# Nanobody mutants against a Sphingomonadales endonuclease domain

The nanobody covers a largely nonpolar helix face, a neighboring strand and a second, charged helix. They belong to an endonuclease domain-containing protein from Sphingomonadales, of which this sequence may be one domain.

Target: MPTRDALLTSRARSLREQATGVEHKLWAKLRARQLMGAKFVRQFPAAGYIADFACREHMLIVELDGSQHFESAYDDVRTKALEAQSYTVLRFWNRDVIDNLEGVIGAIEAALLLAVQRWEERHKAGIGERAADD

Starting nanobody: QVQLQESGGGLVQAGDSLRLSCTTSGSLFRFFSMGWFRQAPGEEREFGASINMFGSTDYADSVKGRFTISRDNAKNTVYLQMNSLKAEDTAVYYCAAALGSAGRNKYYYDYWGQGTQVTVSS

Computed backbone of the complex, before any changes:
């Protein structure tokens, strides 16, 4: 029978391996511009936090969470800080990535589409204000 | 551009039932987490219920067992069935939406409706 120390070490290793596996599973779909040509990076520093994934071009952050319940006060500060730097933050539970990866990817694609629409709307307004450039 | 429109609010008596609806514009509804929040006069907007894009639901303790959230992706609509209404349920009810998971945290919801008044008289 395993010792008490061996059981605790096994639990910690299993939790770490599950988290790494979920991040790898999503990264395999995001890397190399394979999702709508968007460049994602991992472990991105922004607003004093480290985001799991980010696309700077579209100001999109994707966060994975093994906790199904975020602490409200801490989450508010983090979210406000990231949004103050113009990031849109998407969150997915680790279980949803494991069980519903296609749906998670679809939601990320939807976020990228909305980001393009926002850019186009601002560009039209800017073109109208800068008539006669060049 | 995502727009949310609530309907179904009104004046009812304690013990009555009421169903709220919230319709979204566009083709992205199936990817949204949807939530219902409520705000009584002079109070903060508080969580009522949520349903994610995969159908998983959550409820505030104060409404659990009485309220049911559901969604119909074909109609781009989320519903809140409110049974056994009490005077303390009187509030403006807001529909909210986010891509991805949002749960109970109102700051995770990016899109909000204008609200619909629910008044429960004793």
């Amino acid at each position: 029978m395993p010792t008490r120390d061996a059981l605790l070490t096994s639990r910690a290793r299993s939790l770490r391996e599950q988290a790494t596996g979920v991040e790898h599973k999503l990264w395999a779909k995001l890397r190399a511009r394979q999702l709508m040509g968007a460049k994602f990076v991992r472990q991105f520093p922004a607003a004093g936090y480290i985001a799991d994934f980010a696309c700077r071009e579209h100001m999109l952050i994707v966060e994975l969470d093994g906790s199904q319940h975020f602490e409200s006060a801490y989450d508010d500060v983090r979210t406000k800080a990231l949004e103050a730097q113009s990031y849109t933050v998407l969150r997915f539970w680790n279980r949803d990535v494991i069980d519903n990866l296609e749906g998670v990817i679809g939601a990320i694609e939807a976020a990228l589409l909305l980001a393009v629409q926002r850019w186009e709307e601002r560009h039209k307004a800017g073109i109208g204000e800068r008539a006669a450039d060049d | 551009q995502v727009q949310l429109q609530e309907s179904g609010g009104g004046l009812v008596q304690a013990g009555d039932s009421l169903r709220l609806s919230c319709t979204t514009s566009g083709s992205l509804f199936r990817f949204f987490s949807m939530g219902w929040f409520r705000q009584a006069p002079g109070e903060e907007r508080e969580f009522g219920a949520s349903i994610n894009m995969f159908g998983s639901t959550d409820y505030a303790d104060s409404v659990k067992g009485r309220f049911t959230i559901s969604r119909d992706n074909a109609k781009n609509t989320v519903y809140l069935q409110m049974n056994s209404l009490k005077a303390e349920d009187t509030a403006v009810y807001y529909c909210a939406a986010a891509l991805g998971s949002a749960g109970r945290n109102k700051y995770y919801y990016d899109y909000w409706g204008q609200g619909t008044q629910v008044t429960v008289s004793s």

Numbering runs sequentially along each chain, not by an antibody scheme. Every structure and effect here is computed, coming from comparisons of modelled interfaces rather than from measurement.

The binder's Val2, Leu28, Phe31, Met53, Phe54 and Leu99 lie along the target helix running from Gly103 to Leu114. CDR3 also reaches the target's strand around Arg91 and the charged helix bearing Asp75, Asp76 and Lys80. All mutations are in the binder, and each mutant is compared with its parent, the best design so far.

Mutant 1. Leucine 28 to phenylalanine with serine 101 to lysine leaves predicted affinity about the same. In CDR1, Phe28 keeps the target's Ala110 and Leu114 and adds Leu113. In CDR3, Lys101 retains the backbone hydrogen bond to the target's Arg91 and forms a salt bridge with Asp65, while binder Tyr108 loses its hydrogen bond to Asp75. The extra contacts bring no net gain, and the parent stays.

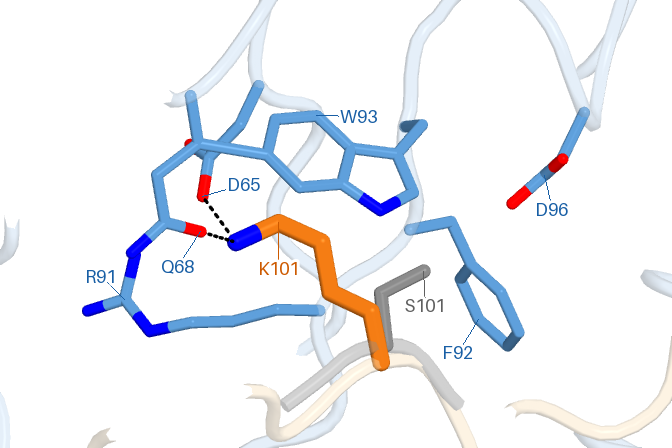
Serine 101 to lysine near the target's Asp65, Arg91 and Trp93, with the old side chain gray, the new one orange and target residues blue. The close-ups each come from a single predicted structure, whose polar contacts are dashed; the text counts only contacts that most of the models share.

Mutant 2. Phenylalanine 31 to tyrosine with tyrosine 108 to aspartate is disfavored by the calculation. Tyr31 covers the same target residues as before: Gly106, Ala107 and Ala110. Asp108 gives up the ring's packing and hydrogen bonds with the target's Asp75 and Arg91, and sits near Asp76. Lost packing and repulsion between acids are plausible costs, though the hydroxyl at 31 may contribute.

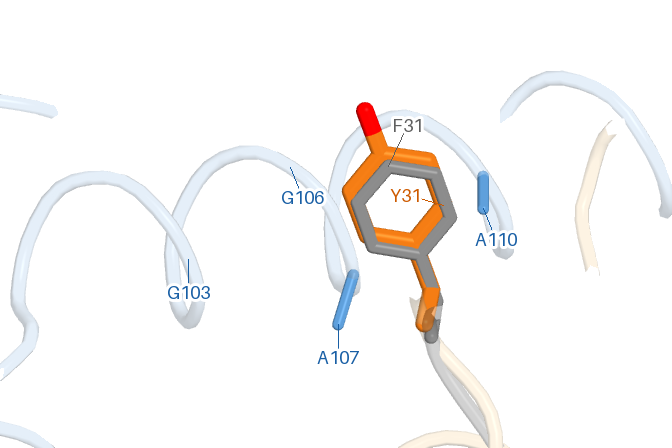
Phenylalanine 31 to tyrosine beside the target's Gly106, Ala107 and Ala110.

Mutant 3. With leucine 28 to arginine, leucine 99 to proline and tyrosine 108 to histidine, the modelled interface deteriorates sharply. Leu99 of CDR3 had nestled among the target's Leu90, Ala110, Ala111 and Leu114, whereas proline finds no lasting contact. Arg28 only grazes the nonpolar helix, and His108 merely brushes the target's Thr79. Three packing groups go at once, so the blame cannot be divided.

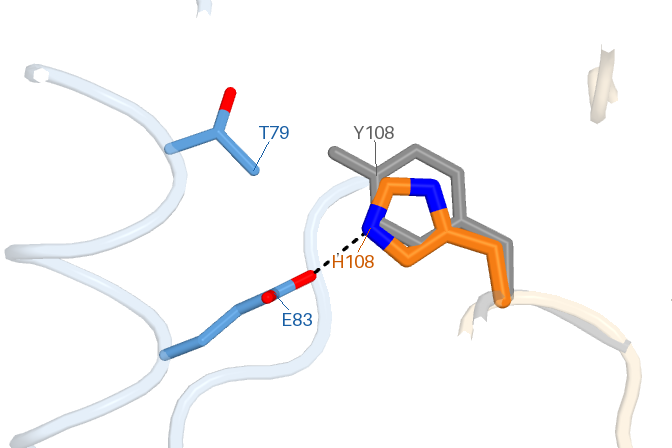
Tyrosine 108 to histidine near the target's Thr79 and Glu83, with the old binder superimposed on the new pose.

Mutant 4. Leucine 28 to tyrosine with aspartate 110 to leucine has no clear effect on predicted affinity. Tyr28 reaches the target's Leu113, as phenylalanine did. Binder Leu110 removes an acid from beside the target's Glu83 and rests on Thr88, but binder Tyr108 shifts from Asp75 toward Thr79. Position 28 appears to accept a ring without profiting from it, and the parent is unchanged.

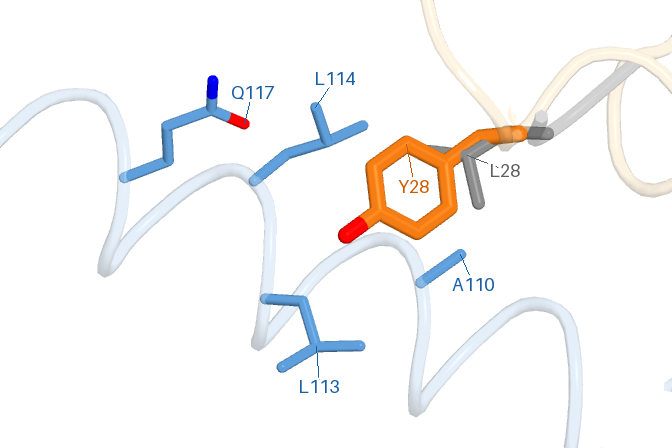
Leucine 28 to tyrosine beside the target's Ala110, Leu113 and Leu114.

Mutant 5. Glycine 100 to aspartate with tyrosine 107 to lysine is expected to reduce affinity. Asp100 lies against the target strand, which glycine hardly touched, and hydrogen-bonds to the Arg91 backbone. Lys107 replaces ring packing on the target's Asp76 and Lys80 with a salt bridge to the first and a like charge near the second. Binder Leu99 also loses the target's Leu90, suggesting that a side chain at 100 disturbs its neighbor.

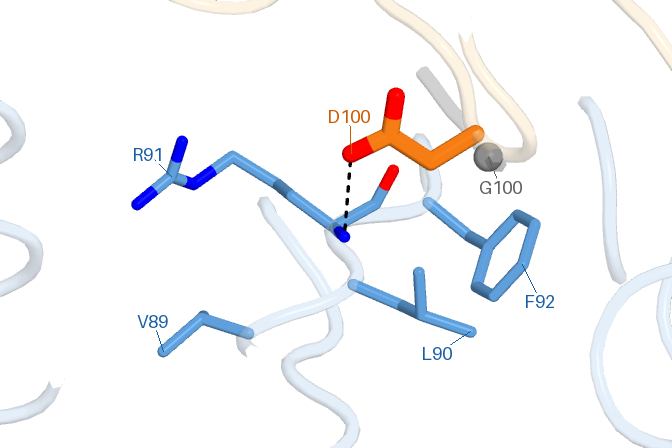
Glycine 100 to aspartate along the target's Leu90, Arg91 and Phe92.

Mutant 6. Aspartate 58 to serine, leucine 99 to lysine and tyrosine 111 to arginine together give much lower predicted affinity. No reliable binding arrangement emerges, so new contacts cannot be read. In the parent, binder Asp58 and Tyr111 make little or no contact, which leaves a charge in Leu99's nonpolar site as the likeliest cause.

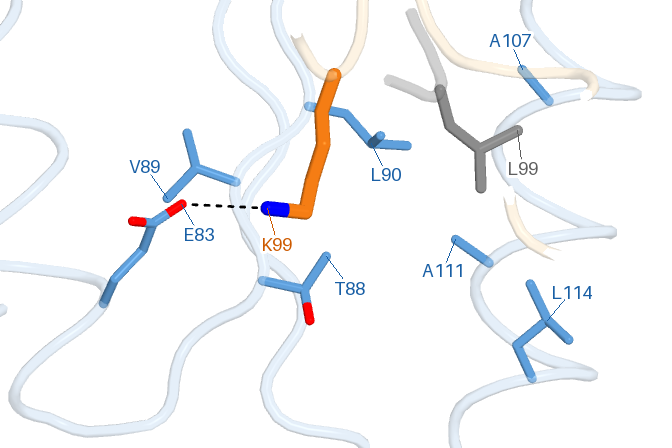
Leucine 99 to lysine near the target's Leu90, Ala111 and Leu114.

Mutant 7. The calculation disfavors phenylalanine 54 to valine combined with tyrosine 107 to glycine and tyrosine 108 to lysine. In CDR2, Val54 keeps the target's Asn100 but loses Asp96 and Gly103. Gly107 no longer engages the charged helix, and Lys108 puts a positive charge by the target's Arg91, where a ring had packed. Removing both CDR3 tyrosines probably matters, although neither is tested alone.

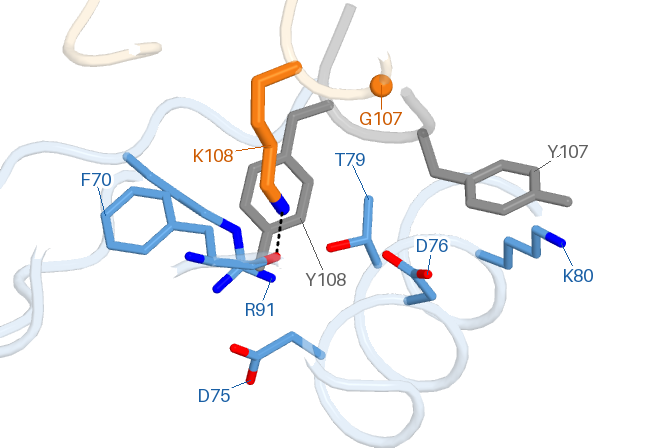
Tyrosine 107 to glycine and tyrosine 108 to lysine near the target's Asp75, Asp76, Lys80 and Arg91.

Mutant 8. Phenylalanine 31 to serine, leucine 99 to asparagine and glycine 100 to leucine are strongly disfavored as a set. The binder's placement becomes too uncertain to assign contacts. Small polar groups replace two side chains that covered the target's nonpolar helix, and the added bulk at 100 may compound the loss.

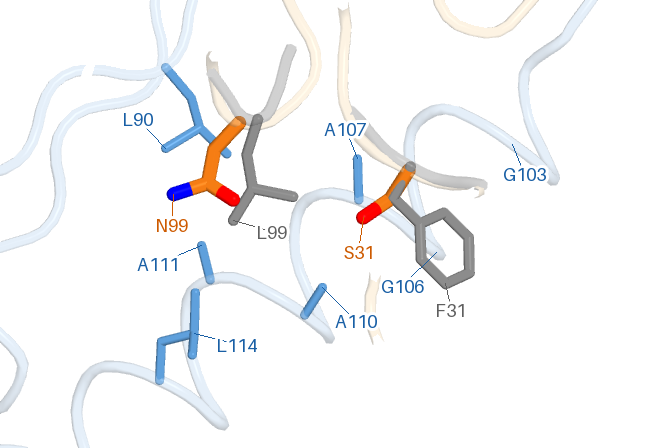
Leucine 99 to asparagine and phenylalanine 31 to serine, overlaid on the parent's pose near the target's Leu90, Ala107 and Ala110.

Mutant 9. With phenylalanine 54 to leucine and alanine 102 to proline, the modelled interface improves. Leu54 retains only the target's Asn100, and position 102 has no persistent contact before or after. Binder Leu99 gains the target's Ala107, while Tyr108 gains Thr79 and loses its hydrogen bond to Asp75. These contacts do not readily explain the result, though proline may steady CDR3. This mutant becomes the parent.

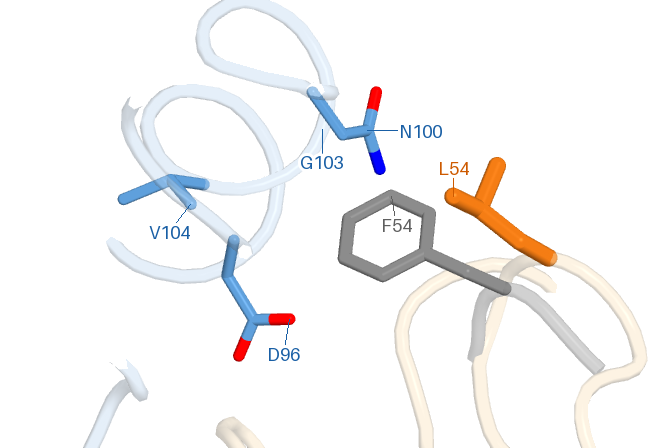
Phenylalanine 54 to leucine beside the target's Asp96, Asn100 and Gly103.

Mutant 10. Leucine 54 to phenylalanine, serine 101 to arginine and asparagine 105 to serine give higher predicted affinity. The restored Phe54 regains the target's Asp96 and Gly103, and Ser105 keeps asparagine's hydrogen bond to Asp76. Arg101 preserves the backbone bond to the target's Arg91, packs along Arg91, Phe92 and Trp93, and forms a salt bridge with Asp65. That may outweigh the like charge of Arg91, but lysine made a similar bridge in mutant 1 without net benefit, so the credit is uncertain. The new parent carries all three mutations along with Pro102.

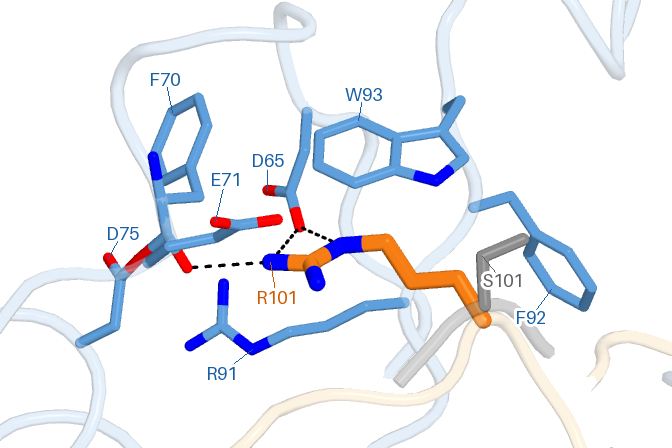
Serine 101 to arginine among the target's Asp65, Arg91, Phe92 and Trp93.

Mutant 11. The calculation is indifferent to methionine 53 to glutamine with lysine 106 to alanine. Gln53 exchanges packing on the target's Gly103 for a hydrogen bond to its backbone, perhaps an even trade. Binder position 106 has no stable contact in either form. Neither mutation is carried forward.

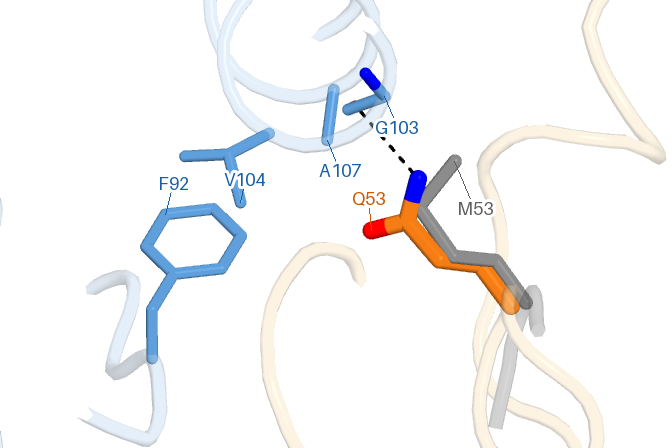
Methionine 53 to glutamine near the target's Gly103, Val104 and Ala107.

Mutant 12. For tyrosine 108 to tryptophan with tyrosine 111 to threonine, predicted affinity is lower. Trp108 keeps the target's Arg91 and adds packing on Asp75, while Thr111 loses tyrosine's faint contact with Leu114 and Arg118. The contacts offer no clear explanation; the larger ring may fit less well, or binder Tyr111 may support the loop.

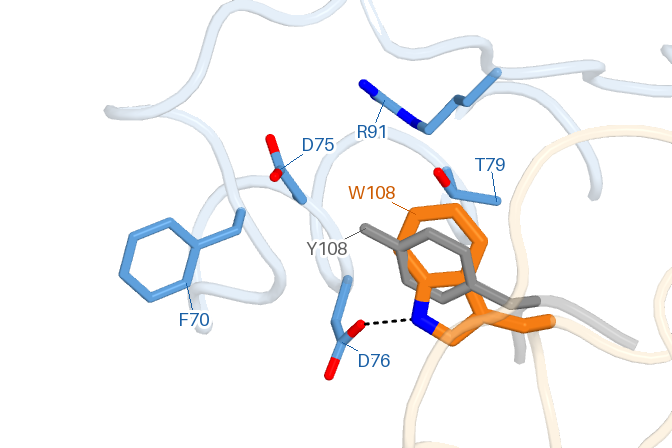
Tyrosine 108 to tryptophan near the target's Asp75, Thr79 and Arg91.

Mutant 13. Asparagine 52 to aspartate with leucine 99 to aspartate is expected to reduce affinity greatly. Binder position 52 loses a marginal contact with the target's Asp96. Asp99 still touches the target's Leu90 and Ala111 and forms a salt bridge with Arg118, but loses Ala110. The ion pair probably cannot repay stripping water from a carboxylate in such nonpolar surroundings.

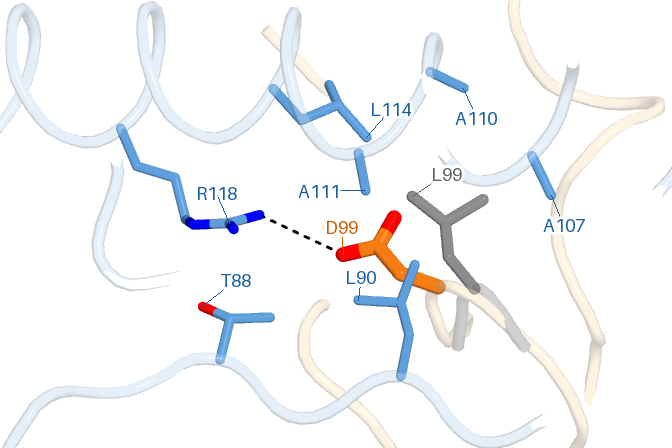
Leucine 99 to aspartate among the target's Leu90, Ala111 and Arg118.

Mutant 14. The modelled interface deteriorates with phenylalanine 31 to tyrosine, phenylalanine 32 to tyrosine and glycine 100 to serine. Both rings keep their contacts, and Ser100 adds a hydrogen bond to the target's Arg91 backbone. However, binder Val2 comes away from the target's Leu114, and Tyr108 from Arg91. As in mutant 5, a new bond at 100 accompanies lost packing elsewhere, which hints at a displaced loop.

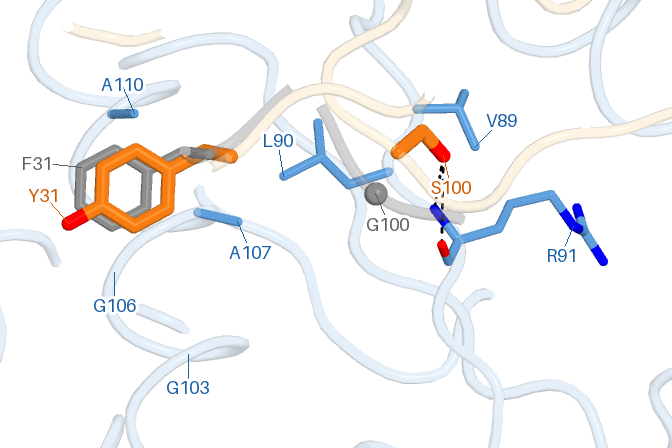
Phenylalanine 31 to tyrosine and glycine 100 to serine near the target's Leu90, Arg91, Ala107 and Ala110.

Mutant 15. Phenylalanine 31 to leucine with leucine 99 to phenylalanine lowers predicted affinity steeply. The complex has no dependable pose. Both side chains remain hydrophobic, so shape seems to matter too: the target's small helix residues may need a flat ring from 31, and the site by Leu90 a compact branched group from 99.

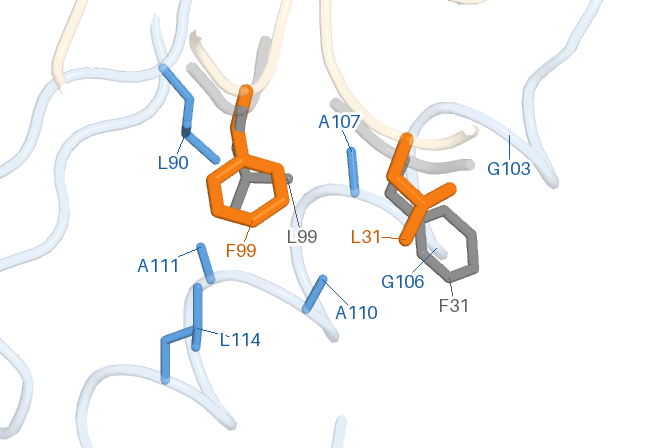
Leucine 99 to phenylalanine and phenylalanine 31 to leucine near the target's Leu90, Gly106, Ala110 and Ala111.

Mutant 16. Leucine 99 to tyrosine with glycine 100 to alanine is heavily disfavored by the calculation. Tyr99 keeps leucine's contacts and hydrogen-bonds to the target's backbone at Ala107 and Ala111, while Ala100 packs on the strand. Yet binder Val2, Leu28 and Met53 lose the target's Leu114, Ala110 and Gly103, respectively. The extra bulk may lever the binder out of place.

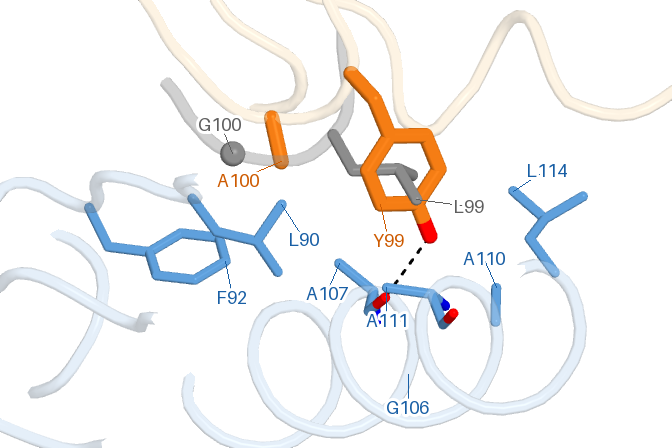
Leucine 99 to tyrosine and glycine 100 to alanine near the target's Leu90, Phe92, Ala107 and Ala111.

Mutant 17. Phenylalanine 31 to tryptophan, methionine 53 to serine and leucine 99 to glutamate yield far lower predicted affinity. Trp31 extends to the target's Gly103, which Ser53 no longer reaches. Glu99 abandons the target's Leu90, Ala110 and Ala111 for Leu114 and a salt bridge with Arg118. As with aspartate, the bridge seems a poor substitute for leucine's fit.

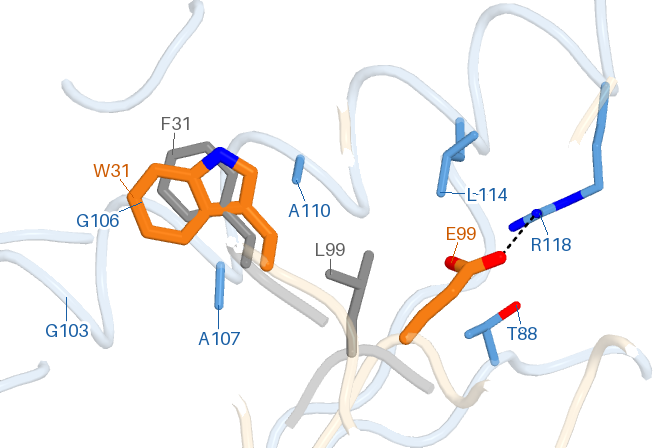
Leucine 99 to glutamate and phenylalanine 31 to tryptophan near the target's Gly103, Ala110, Leu114 and Arg118.

The best design overall is mutant 10, which has a confidently modelled interface and higher predicted affinity than the start. It differs by serine 101 to arginine, alanine 102 to proline and asparagine 105 to serine.

Final nanobody: QVQLQESGGGLVQAGDSLRLSCTTSGSLFRFFSMGWFRQAPGEEREFGASINMFGSTDYADSVKGRFTISRDNAKNTVYLQMNSLKAEDTAVYYCAAALGRPGRSKYYYDYWGQGTQVTVSS

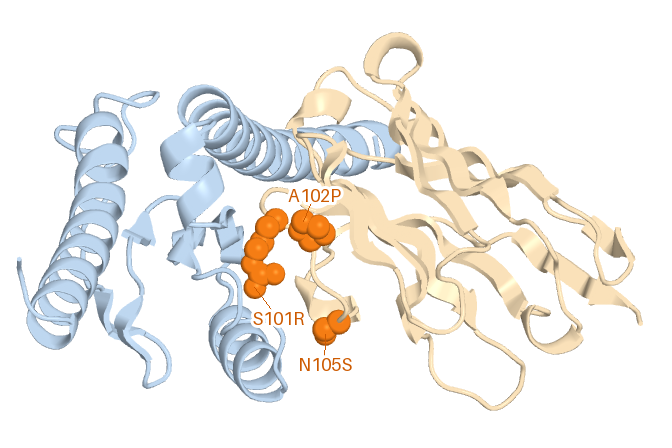
The final complex, with the target pale blue, the binder pale orange and side chains that differ from the start as orange spheres.

The predictions favor, above all, leucine at binder position 99, set among the target's Leu90, Ala110 and Ala111. Every mutant replacing it fares far worse, although each carries other mutations too. They also favor phenylalanine at 31 over the small helix residues, glycine at 100 beside the strand, and tyrosines at 107 and 108 against the target's Lys80 and Arg91. The best combination adds Arg101 reaching the target's Asp65, Pro102, Ser105 bonding to Asp76, and Phe54 near Asn100. There is more latitude at 28, which accepts aromatic rings, and at 53, which accepts glutamine. The changes to avoid are charge or a ring at 99, any side chain at 100, and trading nonpolar packing for a salt bridge to the target's Arg118.